# A nanobody against a DUF3892 domain from Nitrososphaerota

The surface covered by the nanobody lay mainly on two loops of the target, a DUF3892 domain-containing protein from Nitrososphaerota. One loop was near the N-terminus, and the other led into the C-terminus. Every structure and effect on binding described here was computed, and none was measured.

Target sequence: MTKWADFLISAVRYSPDRKHIEEMKQHEDNEGIPGNESVVNRQTVADGVKKGKTYMTVFSSGTNWRIGSRVRRFIVDGNYYLRVDKNKVDRDNLGTLPEF

Starting nanobody: QVQLQESGGGLVQAGGSLRLSCAASGRTFSIYLMGWFRQAPGTEREFVAAIWTRSVSTYYADSVKGRFTISIDKAKNTVYLQMNSLKPEDTAVYYCAALGRGSTGGEYSYWGQGTQVTVSS

Predicted starting complex, target first:
Amino acid sequence: MTKWADFLISAVRYSPDRKHIEEMKQHEDNEGIPGNESVVNRQTVADGVKKGKTYMTVFSSGTNWRIGSRVRRFIVDGNYYLRVDKNKVDRDNLGTLPEF
Amino acid sequence: QVQLQESGGGLVQAGGSLRLSCAASGRTFSIYLMGWFRQAPGTEREFVAAIWTRSVSTYYADSVKGRFTISIDKAKNTVYLQMNSLKPEDTAVYYCAALGRGSTGGEYSYWGQGTQVTVSS
């Protein structure tokens, strides 16, 4: 199996106002199989993306995993945001990832 | 599966107080975050305050910190918003919202119908 990304994101926790990610569940990509889960903060993932690391969302489907979308970093009015769509707005959003 | 019913809105003079209630019914044991949003005519809905139902941790928008207090009565599945030192700019329809297990997409899962708060000068 080929590697999907440097890291895989399986779940997200948003701030109660829903504007920013607080934490994410991250895995190493073991040739298309998510590795051990860790909880990482917004800054960690944003820094990784800025440095050229690839992050992809993944979805559990029973005993299998499906690849999702690439996590992208955008600048809006001097602030960064993390999104999986191409909308450059002042709000984080990782699509339909489950929340934890 | 979950229904939210707001109450306690009304007309109040600036500097006054109101207490909003949001009673949750249905499959409420799956709810882990409850909160309040508001919307004035011609504006987008904005976040006001939220409370985590188990830890009772609270979270407030900057515009209401120090004036509004969110609390919960777990036995009644009811969340309260105590609004003090009200200003005309607090005038809006206030919506209760809840986030349940299985939620996705960054949105709250359940919404009430809203209750009008009007603050006169």
């Amino acid at each position: 199996m080929t590697k999907w990304a440097d890291f895989l994101i399986s779940a997200v926790r948003y701030s109660p106002d829903r504007k920013h990610i607080e934490e994410m569940k991250q895995h190493e990509d073991n040739e298309g199989i998510p590795g051990n889960e860790s909880v990482v903060n917004r800054q960690t993932v944003a820094d990784g993306v800025k440095k050229g690391k690839t992050y992809m969302t993944v979805f559990s489907s029973g005993t299998n995993w499906r690849i999702g979308s690439r996590v992208r970093r955008f600048i809006v009015d001097g602030n960064y945001y993390l999104r999986v769509d191409k909308n450059k707005v002042d709000r984080d959003n990782l699509g339909t990832l489950p929340e934890f | 599966q979950v229904q939210l019913q707001e109450s306690g809105g009304g007309l109040v003079q600036a500097g006054g107080s109101l207490r909003l209630s949001c009673a949750a019914s249905g499959r409420t044991f799956s709810i882990y975050l409850m909160g309040w949003f508001r919307q004035a005519p011609g504006t987008e809905r904005e976040f006001v305050a939220a409370i985590w139902t188990r830890s009772v941790s609270t979270y407030y928008a900057d515009s209401v910190k120090g004036r509004f207090t969110i609390s919960i009565d777990k036995a009644k599945n009811t969340v309260y918003l105590q609004m003090n030192s009200l200003k005309p700019e607090d005038t809006a329809v206030y919506y209760c919202a809840a986030l349940g297990r299985g939620s996705t997409g960054g949105e709250y899962s359940y919404w009430g119908q809203g209750t009008q708060v009007t603050v006169s000068s």

Numbering is sequential along each chain and follows no antibody scheme. Initially, the binder's Leu33, Phe47, Trp52 and Tyr59 gathered around target Pro16, while CDR3 reached both loops. Each round made replacements in the best design so far, called the parent.

## CDR2 and CDR3 at the two loops

Round 1 made the replacement T104V in CDR3, where the threonine had rested against target Thr96. Predicted affinity was about the same, and the parent was kept. The valine lay against target Pro98 instead, suggesting that the threonine's hydroxyl mattered little.

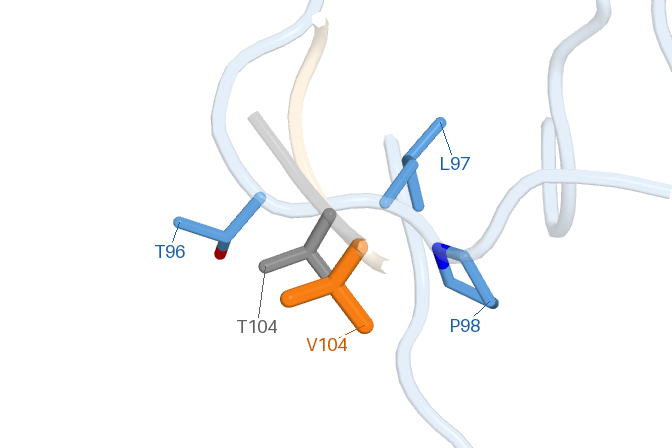
T104V near target Thr96, Leu97 and Pro98, with the old side chain gray, the new one orange and target residues blue. These views use one predicted model apiece and draw its polar contacts as dashes; the text counts only contacts that most of the models share.

Round 2 combined Y59L and G105N. Binder Tyr59 had covered target Pro16 and Asp17, and the backbone of Gly105 had hydrogen-bonded to target Asn93 and Gly95. The pair was strongly disfavored by the calculation and was dropped. No reliable binding arrangement emerged; losing a ring or crowding a close backbone approach could each have been responsible.

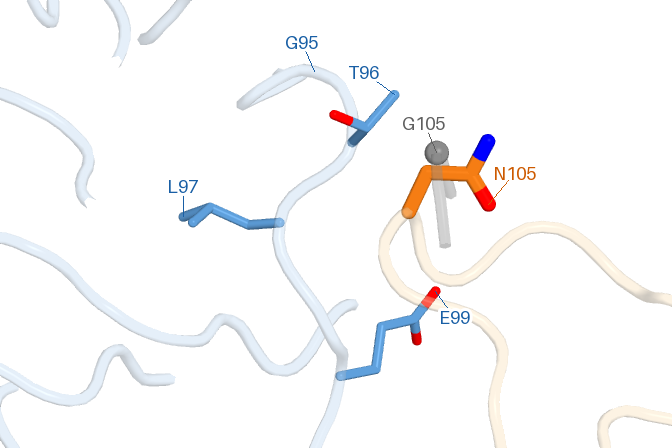
G105N, overlaid on the parent's pose, beside target Gly95, Thr96, Leu97 and Glu99.

In round 3, W52Y replaced a CDR2 tryptophan that lay against target Pro16. Predicted affinity rose, and the variant became the parent. Tyrosine kept the same contact. Aromatic faces pair well with proline, and the smaller, hydroxyl-bearing ring may have fitted this site better.

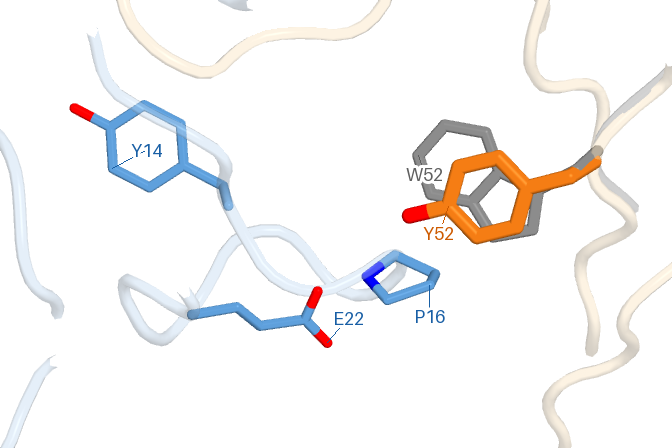
W52Y with target Tyr14, Pro16 and Glu22.

## The edge near target Glu99

Round 4 introduced Y32S and S103A. Tyr32 in CDR1 had only grazed target Glu99, whereas Ser103 in CDR3 had formed a backbone-to-backbone hydrogen bond with it. The pair was predicted to be helpful, and both were carried forward. Ser32 had no persistent target contact, Ala103 preserved the bond, and binder Leu99 now met target Arg18. CDR3 may have settled differently, but neither replacement could be credited separately.

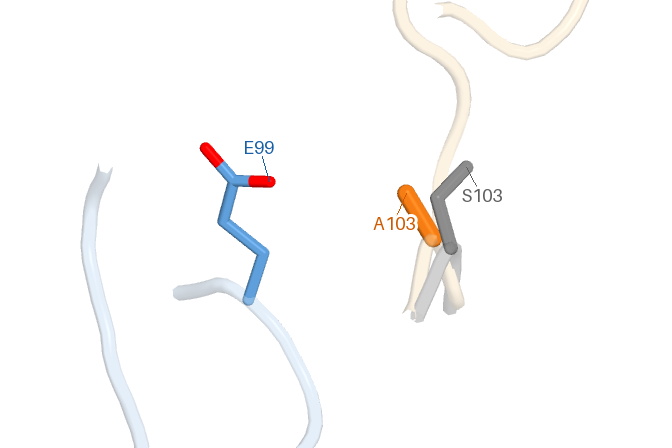
S103A next to target Glu99.

Round 5 tested G100A at a CDR3 position without lasting target contact. It was predicted to be harmless but no improvement, so the parent stood. The alanine also stayed clear of the target. Binder Gly102 gained a backbone hydrogen bond to target Glu99, and Thr104 reached target Pro98, without evident benefit.

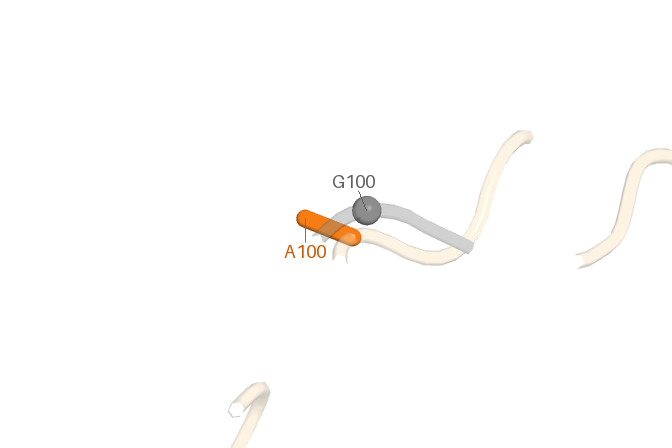
G100A, with no target residue close enough to be drawn.

## Around target Pro16 and Arg18

In round 6, Y52F removed the hydroxyl from the binder ring resting on target Pro16. Predicted affinity fell, and tyrosine was retained. Phenylalanine still touched the proline, so the contacts did not explain the loss. The hydroxyl perhaps suited the polar surroundings near target Glu22.

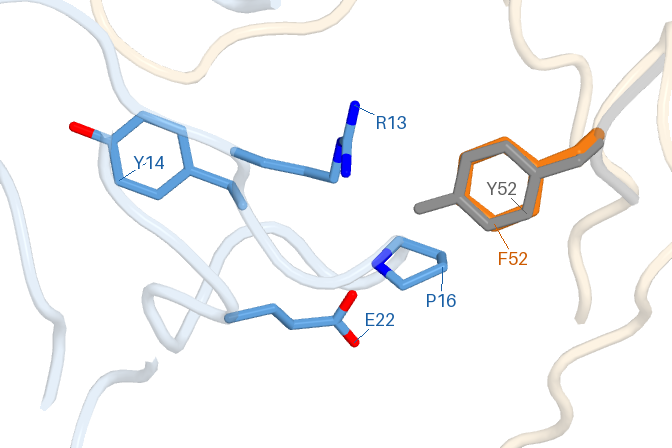
Y52F among target Arg13, Tyr14, Pro16 and Glu22.

Round 7 brought L99Y, G106W and Y108H into CDR3. Leu99 had touched target Arg18, and the Gly106 backbone had hydrogen-bonded to target Arg18 and Arg91. Tyr108 had lain against target Pro16 and Arg18 while hydrogen-bonding to the proline's backbone. Predicted affinity was far lower, and the set was discarded. The complex could not be modelled with confidence, possibly because added bulk crowded the loop or histidine could not match tyrosine's reach.

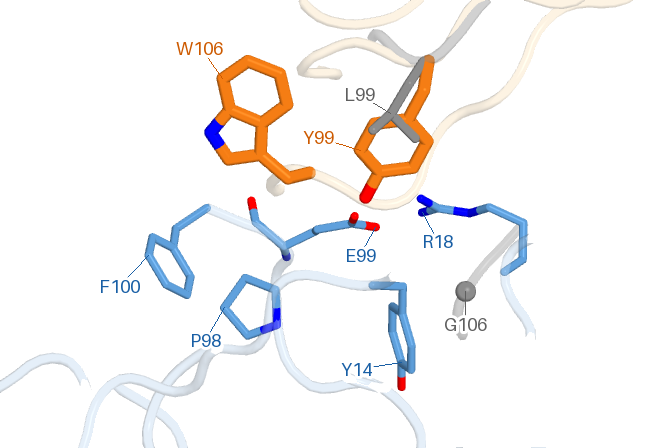
G106W and L99Y, overlaid on the parent's pose, near target Tyr14, Arg18, Pro98 and Glu99.

Round 8 paired F29D with S109N, at binder positions that had no stable contact with the target. Predicted affinity hardly moved, and neither was adopted. Both new residues remained outside the interface, which probably explained the tolerance, although binder Leu99 shifted from target Arg18 to Glu99.

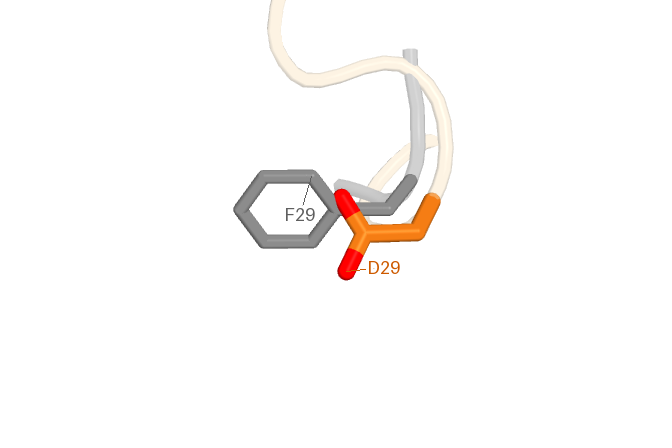
F29D, with no target residue within drawing range.

Y52Q, L99F and Y108V made up round 9. Binder Tyr52 had contacted target Pro16, Leu99 had contacted Arg18, and Tyr108 had contacted both. The combination was predicted to be very harmful, leaving the parent in place. Its docking was uncertain, plausibly because the proline had lost aromatic partners and valine could not supply tyrosine's hydrogen bond.

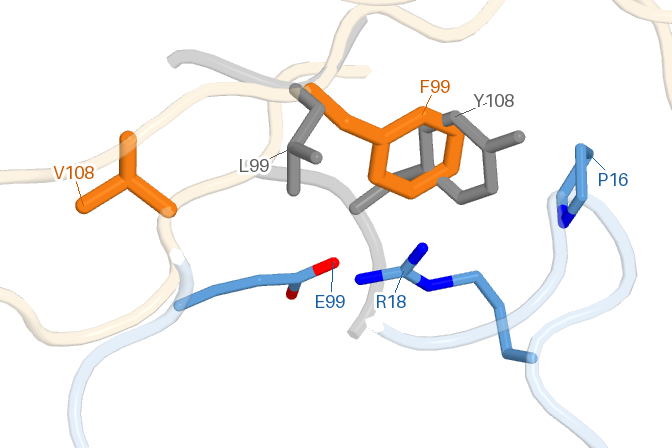
Y108V and L99F, overlaid on the parent's pose, with target Pro16, Arg18 and Glu99.

Round 10 applied Y52D and Y59E to the CDR2 tyrosines bordering target Pro16. Predicted affinity dropped steeply, and the variant was set aside. No trustworthy pose was found. Carboxylates cover a proline poorly and might also have been repelled by target Asp17 and Glu22.

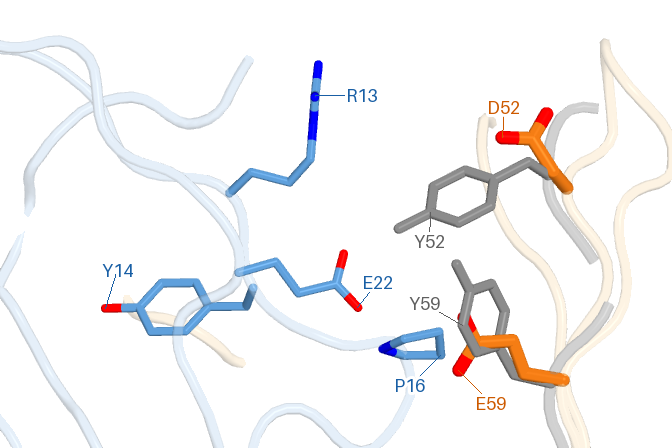
Y59E and Y52D near target Arg13, Tyr14, Pro16 and Glu22.

In round 11, L99Y, G105R and Y108Q altered the binder leucine beside target Arg18, the glycine bonded to target Asn93 and Gly95, and the tyrosine spanning target Pro16 and Arg18. The calculation heavily disfavored them, and the parent remained. With no dependable pose, the cause was unclear, though a crowded position 105 and the missing ring at 108 were candidates.

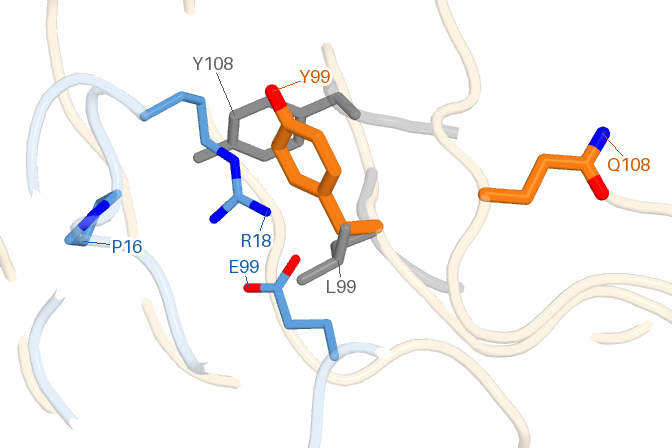
L99Y and Y108Q, overlaid on the parent's pose, beside target Pro16, Arg18 and Glu99.

Round 12 joined Y59A and Y108E. Both tyrosines had touched target Pro16, and Tyr108 had also met Arg18. Predicted affinity was much lower, so neither replacement was kept. The binder had no well-defined placement, suggesting that any attraction between glutamate and the arginine could not make up for the lost rings.

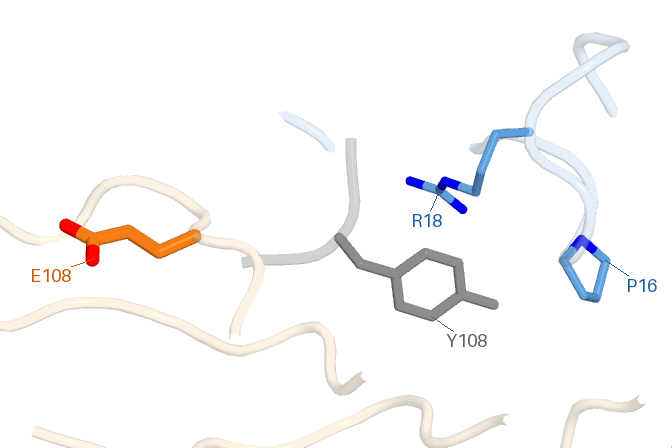
Y108E, overlaid on the parent's pose, with target Pro16 and Arg18.

Round 13 comprised Y52H, T104M and Y108R. The tyrosines had flanked target Pro16, and Thr104 had rested on target Thr96 and Leu97. Together the replacements were predicted to be highly harmful and were rejected. The pose was again unreliable. Cover of the proline was probably weakened, and Arg108 would have brought a like charge toward target Arg18.

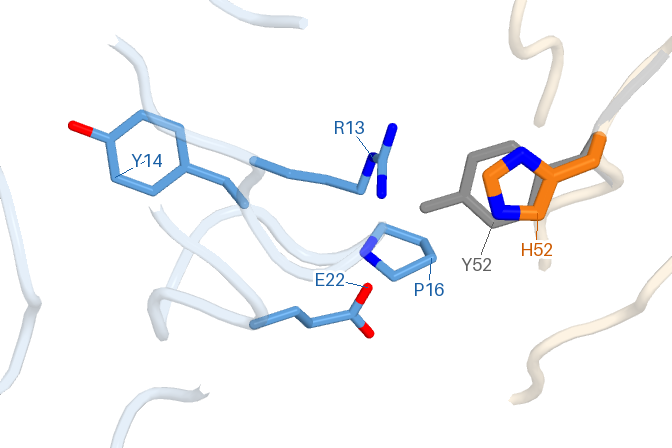
Y52H, overlaid on the parent's pose, among target Arg13, Tyr14, Pro16 and Glu22.

## CDR3 along the C-terminal loop

Round 14 combined G100A, T104R and S109N. Of the original binder residues, only Thr104 had steadily touched the target, at Thr96 and Leu97. Predicted affinity was higher, and this design became the parent. Arg104 only brushed target residues Thr96 through Glu99, while Ala100 and Asn109 made no lasting contact. Binder Gly105 traded its bonds to target Asn93 and Gly95 for a backbone hydrogen bond to Leu97, and binder Leu99 met target Glu99.

A positive charge may have suited this acidic end of the target. The earlier neutrality of G100A and of the pair containing S109N pointed toward the arginine, but it was never tested alone.

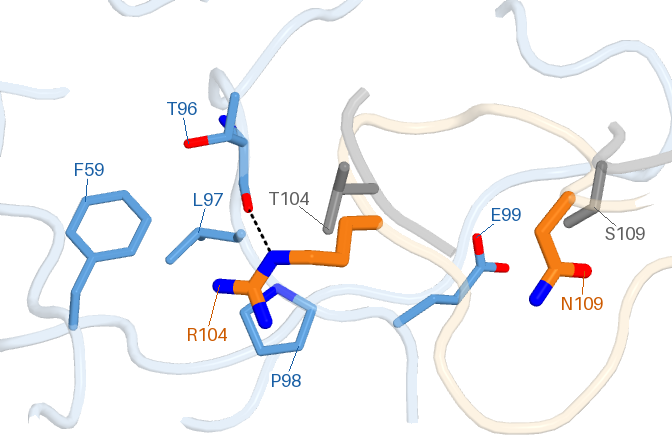
T104R and S109N, with target Phe59, Thr96, Leu97, Pro98 and Glu99.

Round 15 introduced Y52K, Y59H and G106L. The tyrosines had lain against target Pro16, and the glycine's backbone had bonded to target Arg18. Predicted affinity fell sharply, and the parent was retained. Lys52 left the proline for a salt bridge with target Glu22, while His59 stayed on it. Leu106 kept the backbone bond and reached target Tyr14 and Asn93, but binder Gly105 lost its bond to Leu97. The new contacts apparently did not offset reduced proline cover and a disturbed CDR3.

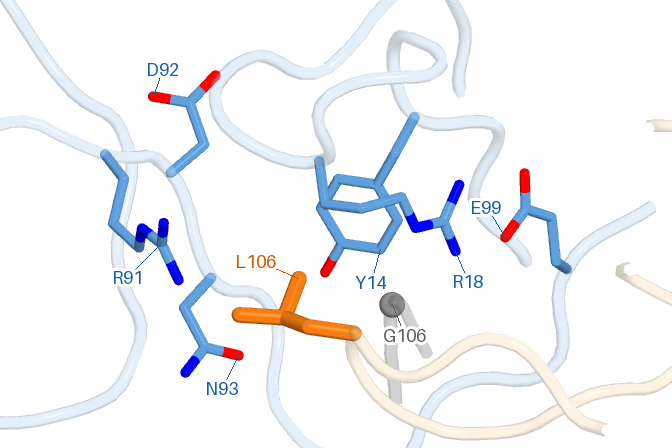
G106L near target Tyr14, Arg18, Arg91, Asn93 and Glu99.

Round 16 made G106E alone, at the glycine whose backbone bonded to target Arg18. It was strongly disfavored by the calculation and not carried forward. The glutamate preserved that bond, touched target Tyr14, formed a salt bridge with Arg91 and hydrogen-bonded to Asn93. These contacts did not account for the loss. Since tryptophan and leucine here had also appeared in disfavored designs, the loop may have needed glycine's small size or backbone freedom.

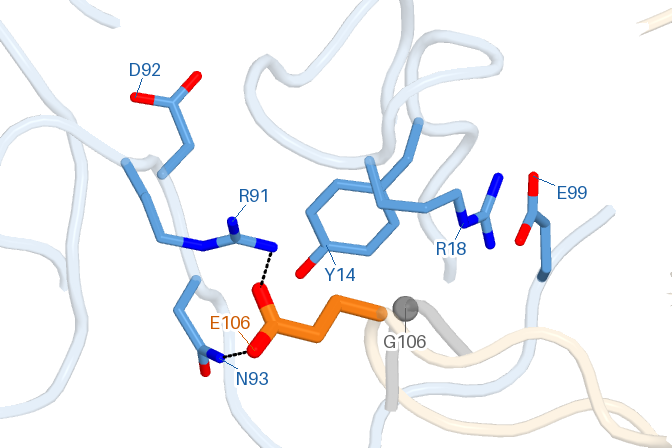
G106E with target Tyr14, Arg18, Arg91, Asn93 and Glu99.

Round 17 paired L99F and G105R. Binder Leu99 had touched target Glu99, and Gly105 had been bonded to the backbone of target Leu97. Predicted affinity was far lower, and both were dropped. No convincing complex was obtained; either larger side chain might have kept CDR3 from lying close to the target.

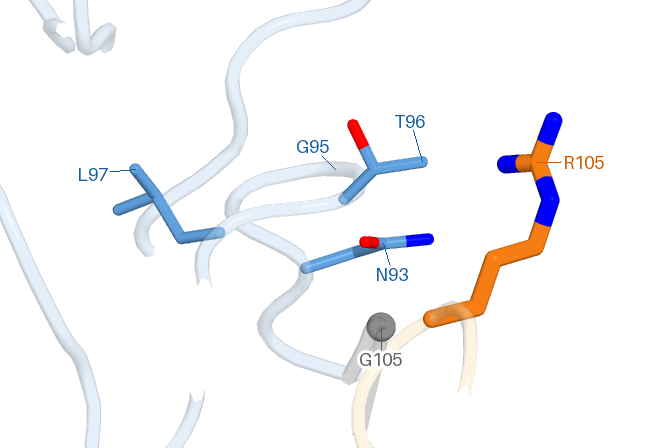
G105R beside target Asn93, Gly95, Thr96 and Leu97.

## What the target wants from a binder

The best design came from round 14 and carried Y32S, W52Y, G100A, S103A, T104R and S109N. Its interface was modelled with confidence, and its predicted affinity was far higher than that of the starting nanobody.

Final nanobody: QVQLQESGGGLVQAGGSLRLSCAASGRTFSISLMGWFRQAPGTEREFVAAIYTRSVSTYYADSVKGRFTISIDKAKNTVYLQMNSLKPEDTAVYYCAALARGARGGEYNYWGQGTQVTVSS

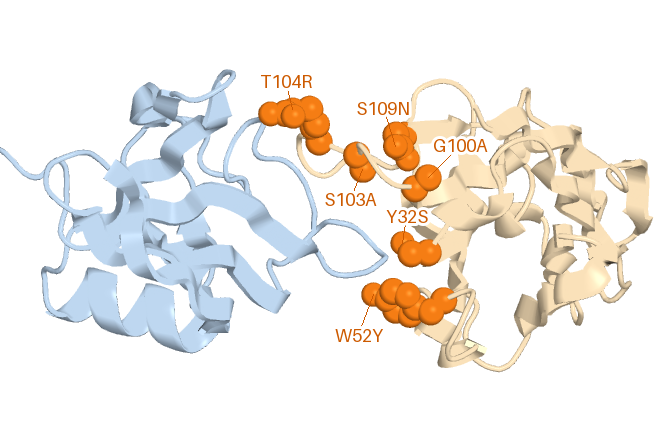
The final complex, with the target pale blue, the binder pale orange and side chains that differ from the start as orange spheres.

The predictions favored a hydrophobic, largely aromatic enclosure for target Pro16, formed by binder Leu33, Phe47, Tyr52, Tyr59 and Tyr108. At position 52, tyrosine was preferred to both tryptophan and phenylalanine. Tyr108 also hydrogen-bonded to the proline's backbone and lay against target Arg18. Every design lacking Tyr59 or Tyr108 was strongly disfavored, although these were always changed alongside other residues, and Leu33 and Phe47 were never varied.

In CDR3, the predictions favored a close backbone approach, with Ala103 bonded to target Glu99, Gly105 to Leu97 and Gly106 to Arg18. Position 104 accepted valine and, in the best design, arginine. The calculations argued against replacing Gly106 and, less directly, against side chains at 105 or aromatic rings in place of binder Leu99. They also argued against giving up the tyrosines or glycines for charged residues, even where a salt bridge could form.